# Designing a minibinder for DNA polymerase III subunit delta

The target is DNA polymerase III subunit delta from Nostocales: MPTYLYFGENEFFLTRTIKQLKTHTLDQQWANFNYTEYPPESKETIPQALSDIMTPAVGSGGRLVHLPNSTLLGVCSKEILLQLESILPKIPSTNTLLITNTHKPDARNKSVKLLLESAQVQEFPLIPQWQTEALIQQARTLADEVGVTLTTDAYTVLIDYTGNHTQLIFTELEKLKT

The starting binder is: SKEDIQTAGLNRAELMIRNPDKLTVEQFEILLTYLKDFKKEYMPDNEELKKELNEKIEKLEKIYEEMKKKQ

Folding the sequences together gives this model.
């Protein structure tokens, strides 16, 4: 599947997963030429991105086109919908289309329906601040990744300080490693 | 559209012209070949875009010859 839809309010995990996809799809030697990000400021960037994804990658590795917080996930013109529908089954196997959003997209939109049918979809939700046990478990998982072990009381103090801000949890755990 | 694809090719050529020192001679050769193949596959009927792409490829060829002399 050469199309990915990643979304959610947990920007730490969203960003980390985007970096992992970039590493998997791009040859680092060629990444400056094969990775293109199309920010949401103009509707004209969507037609350019959908055309760019159809071009061959340079050198080794693949091409990755990234649409962050894109109006493609909103109400789109008939022209953009036809273009999207046309290109999705034809994206070269060496190329990857990545659409990301910091919020859950509205599945009533036709563009979103097309993407849900053809993309690999992953959601990255925030754990609500009142779910202390879930937050502690998230912190324990991150601590294991970092190579740090805390007591149960220490996790409680950490979550009291950080709340559900996953980036802050990770940063505080990294400080403890050293 | 085909013009959007051709604009992407021109932007890639411009990036190479601005930053030749960031590439090895071998990488530059690969990119130059890619742009020539791109031109063959996506050459527009638009004469202005055609002229722009030809001019950029010519500049890149001159840069490439200078890079080969220095190795």

Every structure and outcome here reflects a computer's prediction of the interface, and none comes from an experiment.

## The middle of the two helices

What does R12E/M16V do to the starting binder, our first incumbent? It is predicted to be damaging and is dropped. In helix 1, binder R12 forms a salt bridge with target D52 and a hydrogen bond to target T55, despite the like charge of target R63 nearby. Binder M16 only grazes target F33. The variant has no reliable placement, perhaps because glutamate would repel D52.

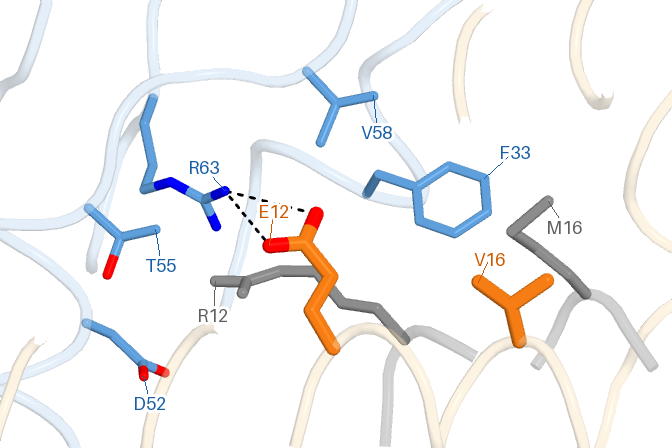
R12E/M16V near target F33, D52, T55 and R63, with old side chains gray, new ones orange and target residues blue. In every panel, a dashed line is a polar contact in that particular model; some don't hold up in repeat predictions, and the text doesn't count them.

How does Q27L/L31S fare in helix 2? It underperforms in silico, so the incumbent stays. Binder Q27 rests against target Q29 and W30, and binder L31 against target W30, F33 and V58. The variant's position is uncertain; small, polar serine probably covers this greasy patch poorly.

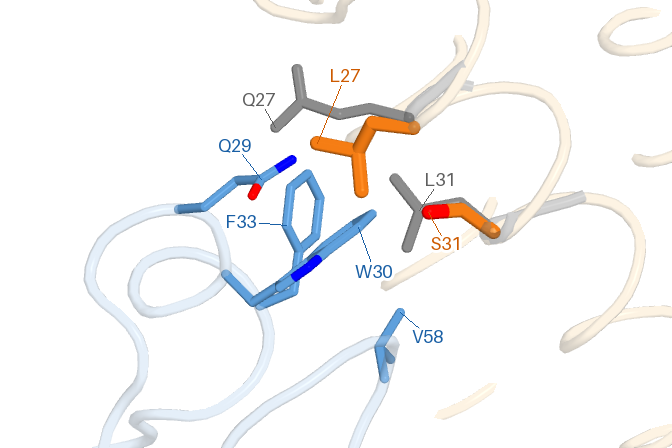
Q27L/L31S, overlaid on the earlier pose, near target Q29, W30, F33 and V58.

What follows from L15K/L31E? The pair is predicted to be damaging and is set aside. Both binder leucines touch target F33, and with them replaced no convincing complex emerges. A likely reason is the cost of stripping water from charged groups against a nonpolar surface.

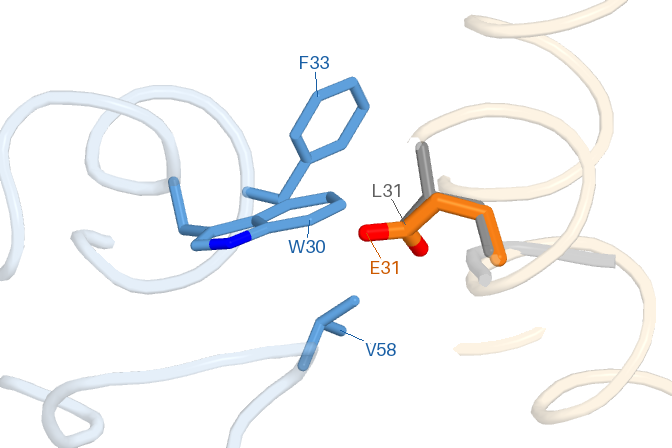
L31E, overlaid on the earlier pose, near target W30, F33 and V58.

## The start of helix 1 and sites along helix 2

Does K2E/E41R, a charge reversal on each helix, matter? It is predicted to be tolerated, with no real gain, and is not adopted. Neither binder position makes lasting contact with the target before or after, which probably explains the indifference.

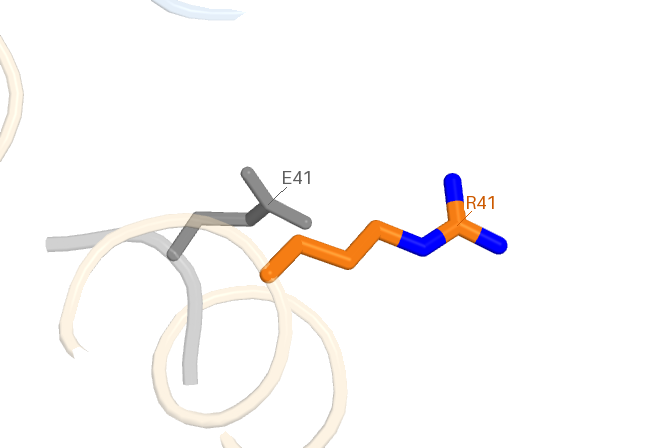
E41R, with no target residue close enough to be drawn.

What about I5F/L15F/L23M? The incumbent stands, as this variant underperforms in silico. Binder I5 lies against target S51, while L15 and the loop residue L23 meet target F33. The replacements are all hydrophobic, yet no dependable pose results, suggesting that shape matters as well as greasiness.

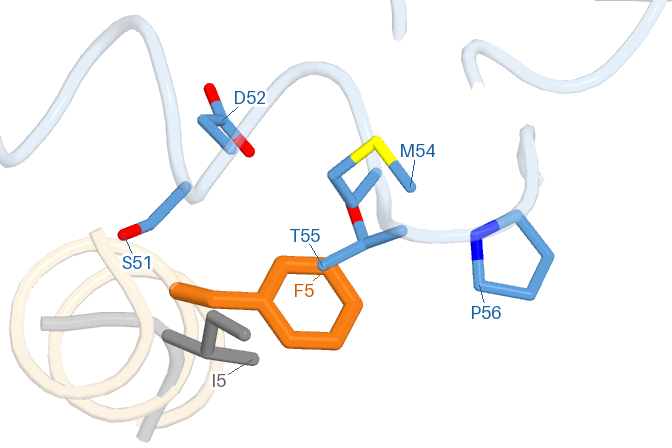
I5F, overlaid on the earlier pose, near target S51, M54 and T55.

How does D4T/L15H compare? It is predicted to be damaging and goes no further. Binder D4 sits against target Q48 and binder L15 against target F33, but the variant cannot be placed with confidence. Histidine may suit F33 less well than leucine, though the threonine could also be responsible.

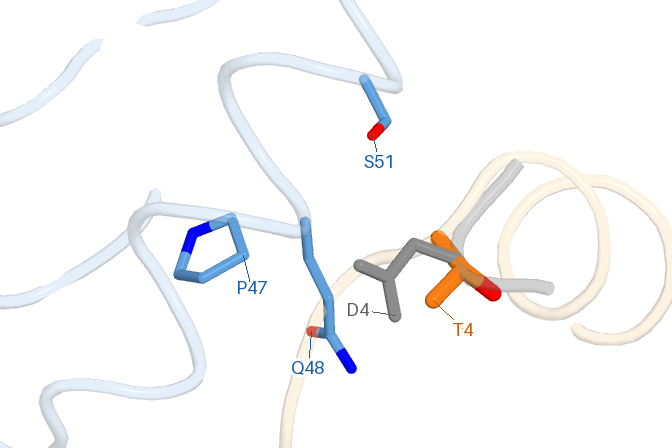
D4T, overlaid on the earlier pose, near target P47, Q48 and S51.

Where does I5L/L31D land? It underperforms in silico and is discarded, with its pose unresolved. The substitution facing target S51 is conservative, whereas aspartate would put a charge against target W30, F33 and V58. That makes L31D the likelier cause, although it is not tested alone.

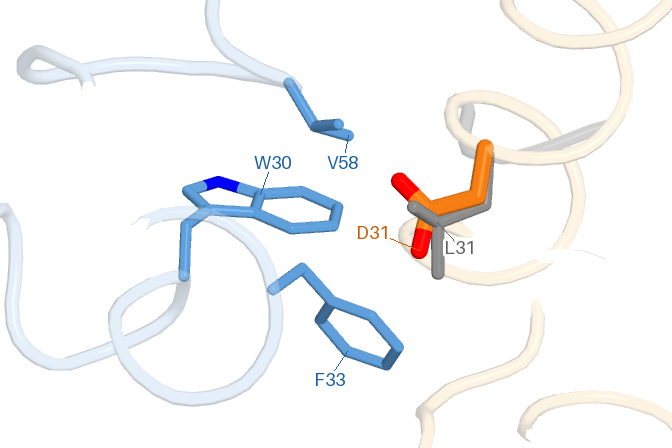
L31D, overlaid on the earlier pose, near target W30, F33 and V58.

What happens with D4R/I30S/Y34L? The set is predicted to be damaging, leaving the incumbent in place. Binder D4 touches target Q48 and binder I30 touches target W30. Binder Y34 lies along target P56, A57 and V58, hydrogen bonding to the P56 backbone and to target R63. No trustworthy pose remains, plausibly because leucine cannot make those bonds and serine offers W30 little surface.

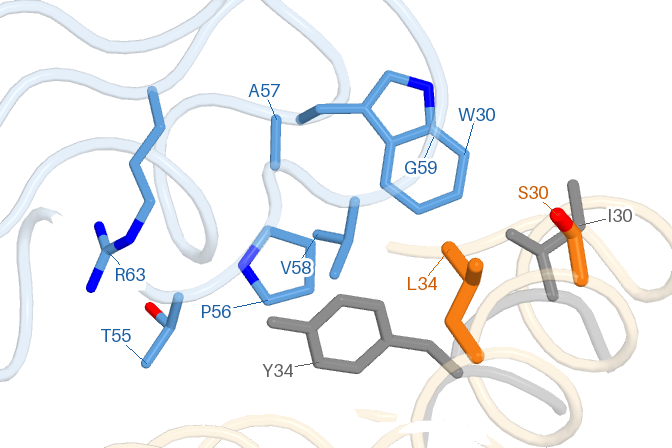
Y34L and I30S near target W30, P56, A57, V58 and R63.

How does the binder take D4E/I30V? This pair is predicted to be tolerated, but does not displace the incumbent. The longer E4 exchanges packing on target Q48 for hydrogen bonds to target S51 and Q83, and binder V30 still meets target W30. New hydrogen bonds need not mean a better design.

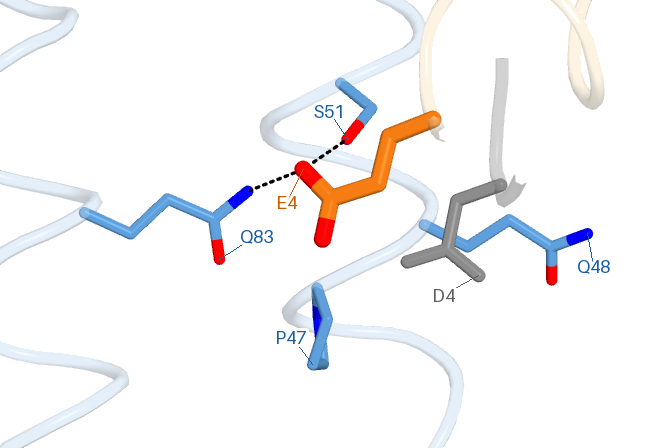
D4E near target P47, Q48, S51 and Q83.

## In and around the loop between the helices

What comes of L23I/Q27K/Y34R? It underperforms in silico and is not kept. The original binder residues meet, in order, target F33, target Q29 and W30, and the target's P56–V58 loop. The variant finds no clear resting place. Arginine might be repelled by target R63, but the other substitutions may contribute.

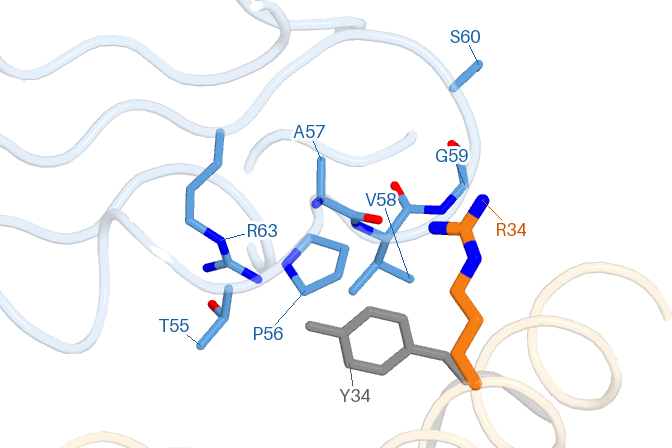
Y34R, overlaid on the earlier pose, near target P56, A57, V58 and R63.

What is the effect of D4Q/N19E? It is predicted to be advantageous and becomes the incumbent. Where binder D4 rested on target Q48, Q4 reaches target P47 and hydrogen bonds to target S51, and binder A8 now touches target D52. Binder position 19 makes no steady contact in either form. Glutamine's extra reach may help, though this round cannot separate the two substitutions.

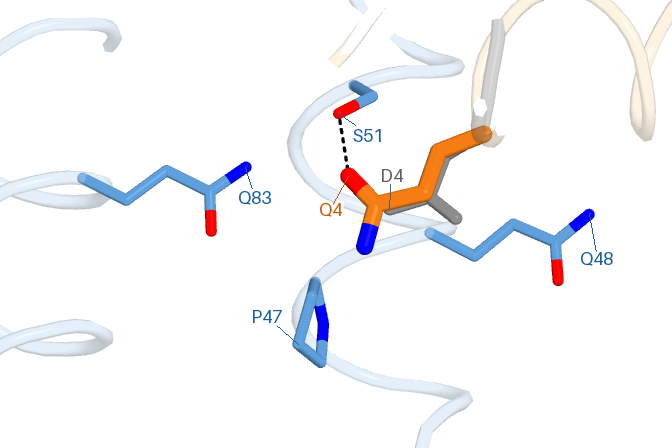
D4Q near target P47, Q48 and S51.

And P20S/L31I? It outperforms the incumbent in silico by a wide margin, and both substitutions are carried forward. Binder position 20 stays off the target, while I31 keeps target W30 but gives up leucine's contacts with F33 and V58. Binder M16 now reaches target V58 and binder E19 meets target F33, as A8 loosens from target D52. Removing proline and reshaping position 31 may let the helices settle better, but the contacts do not fully explain so large a gain.

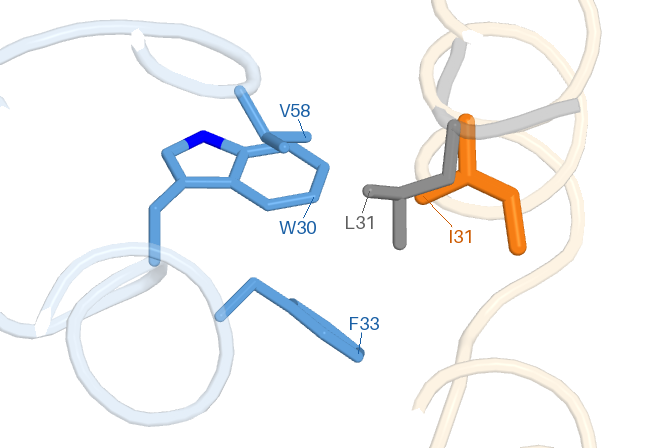
L31I near target W30, F33 and V58.

How does I5Q/E19R/F38Y perform? It is predicted to be severely damaging and is rejected. Binder Q5 loses isoleucine's contacts with target S51 and T55, and binder Y38 loses phenylalanine's with T55. Binder R19 keeps target F33 and adds T36. The binder shifts, gaining contacts through its N11 and R18 while its S1 and Q4 lose their hold around target P47, Q48 and S51. Nonpolar packing near T55 may help keep it aligned.

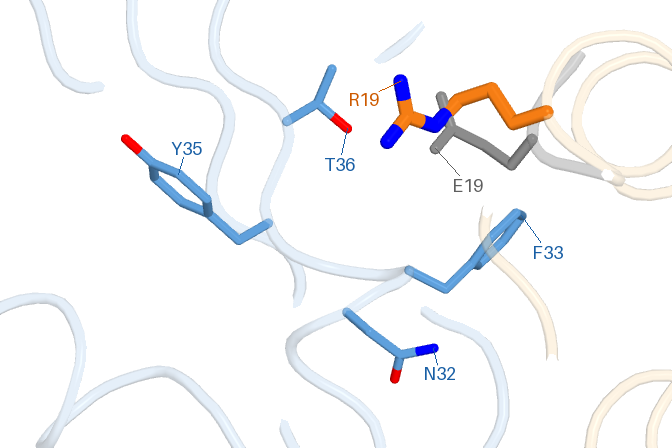
E19R, with the old binder overlaid on the new pose, near target N32, F33, Y35 and T36.

## Across the faces of both helices

What does I30Y/Y34N bring? It underperforms badly in silico, and the incumbent holds. No credible pose is found. Tyrosine may be too bulky where binder I30 meets target W30, and asparagine is probably too short to replace binder Y34 against the target's P56–V58 loop and R63.

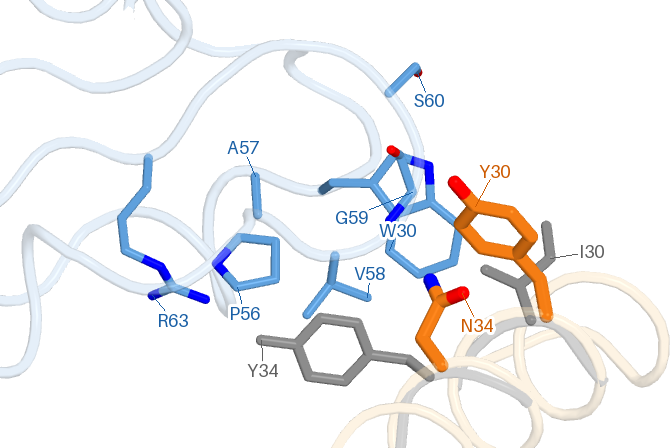
Y34N and I30Y, overlaid on the earlier pose, near target W30, P56, V58 and R63.

How about R12W/E19V/F38T? The trio is predicted to be highly damaging and is abandoned. Binder W12 lies on target T55, P56 and V58 and hydrogen bonds to the P56 backbone, but the salt bridge to target D52 is gone. Binder V19 retains target F33, while binder T38 loses target T55. The pose moves, again breaking contacts at binder S1 and Q4, so the new packing apparently cannot offset the losses.

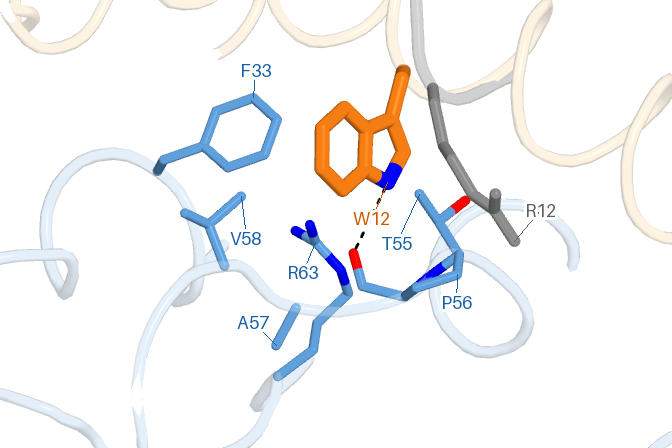
R12W, with the old binder overlaid on the new pose, near target T55, P56, V58 and R63.

Does Q4E/Q27M/Y42F change the picture? It is predicted to be tolerated, about level with the incumbent, which stays. Binder E4 preserves glutamine's contacts with target P47, Q48 and S51, and binder F42 sits on target P56 as tyrosine did. Binder M27 adds target Q29 alongside W30, while binder Y34 loses its hydrogen bond to target R63. These small changes may balance out.

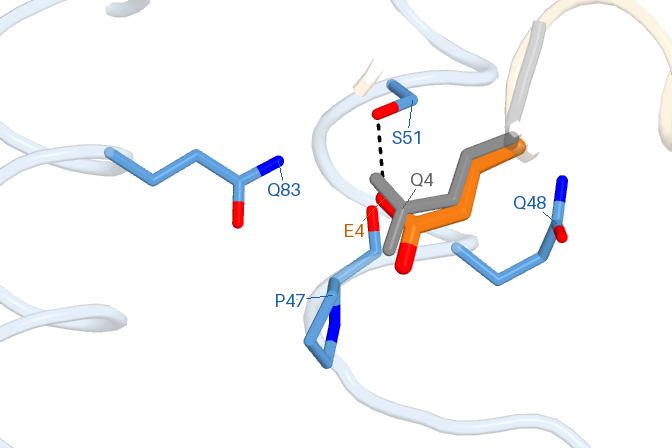
Q4E near target P47, Q48 and S51.

What results from R12Y/Y34H? It heavily underperforms in silico and is left behind, with no well-defined pose. Tyrosine cannot reproduce binder R12's salt bridge to target D52, and histidine probably lacks binder Y34's reach to the target's P56 backbone and R63. Either loss could explain the decline.

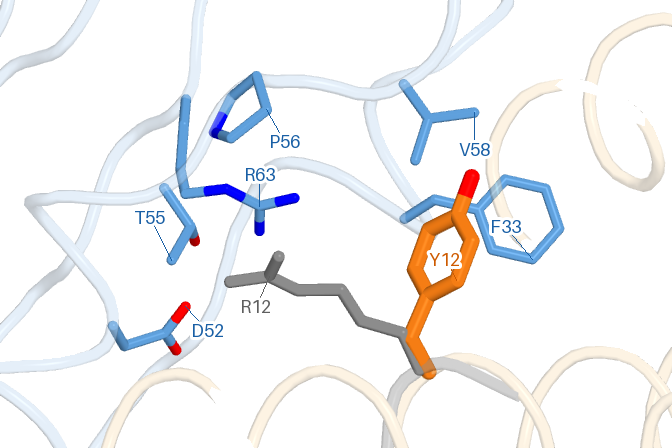
R12Y, overlaid on the earlier pose, near target D52, T55 and R63.

How does A8L/M16F/Q27M turn out? It is predicted to be advantageous and takes over as incumbent. Binder L8 packs against target Q48 and D52, which alanine scarcely reached. Binder F16 keeps target F33 and V58, and binder M27 adds target Q29 to W30. Binder R12 no longer presses on target R63. Fuller packing is a plausible reason, though no single substitution can claim the gain.

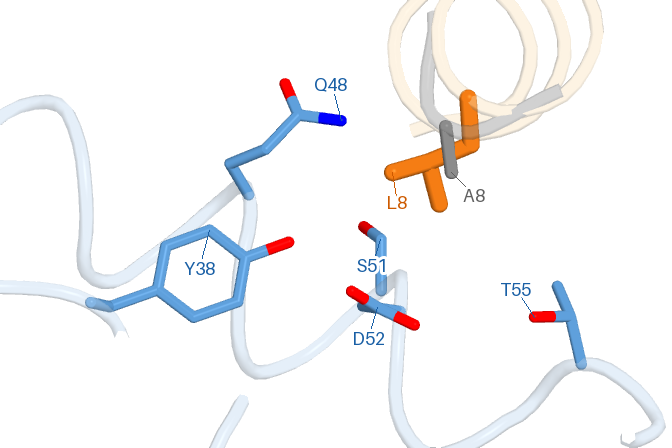
A8L near target Y38, Q48, S51, D52 and T55.

## What this target wants from a binder

The best design overall carries D4Q/A8L/M16F/N19E/P20S/Q27M/L31I. It far outperforms the start in silico, and its interface is predicted with confidence.

Its sequence is: SKEQIQTLGLNRAELFIRESDKLTVEMFEIILTYLKDFKKEYMPDNEELKKELNEKIEKLEKIYEEMKKKQ

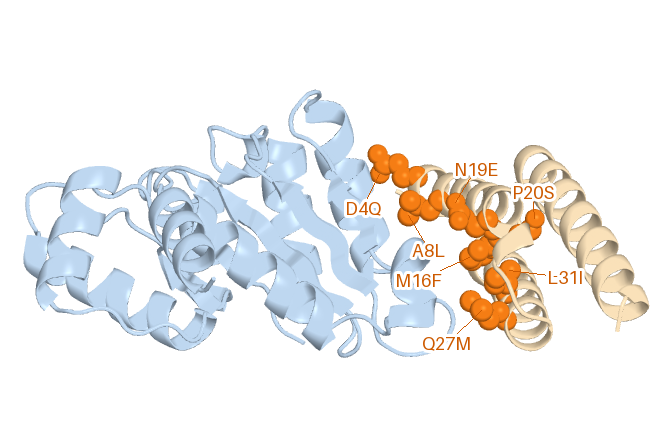
The final complex, with the target pale blue, the binder pale orange and side chains that differ from the start as orange spheres.

The predictions favor mostly nonpolar cover for target W30, F33 and V58. Binder L15, F16 and L23 meet F33, helped by E19, while M27, I30 and I31 meet W30. Isoleucine or valine suits binder position 30, and isoleucine or leucine suits position 31.

They also favor keeping binder R12 to pair with target D52 and hydrogen bond to target T55, and binder Y34 to combine ring packing and hydrogen bonding at the target's P56–V58 loop. Every variant replacing either does worse, although each carries other substitutions too.

Near target P47–D52, the modelled preference is for glutamine or glutamate at binder position 4, with leucine fitting well at 8. Binder I5 and F38 supply nonpolar contact with target T55, and either tyrosine or phenylalanine at binder position 42 covers target P56.

With the caution that substitutions always come in groups, the predictions argue against charged or small polar residues at binder position 31, against replacing binder L15 even with an aromatic ring, and against more polar side chains at binder positions 5 and 38.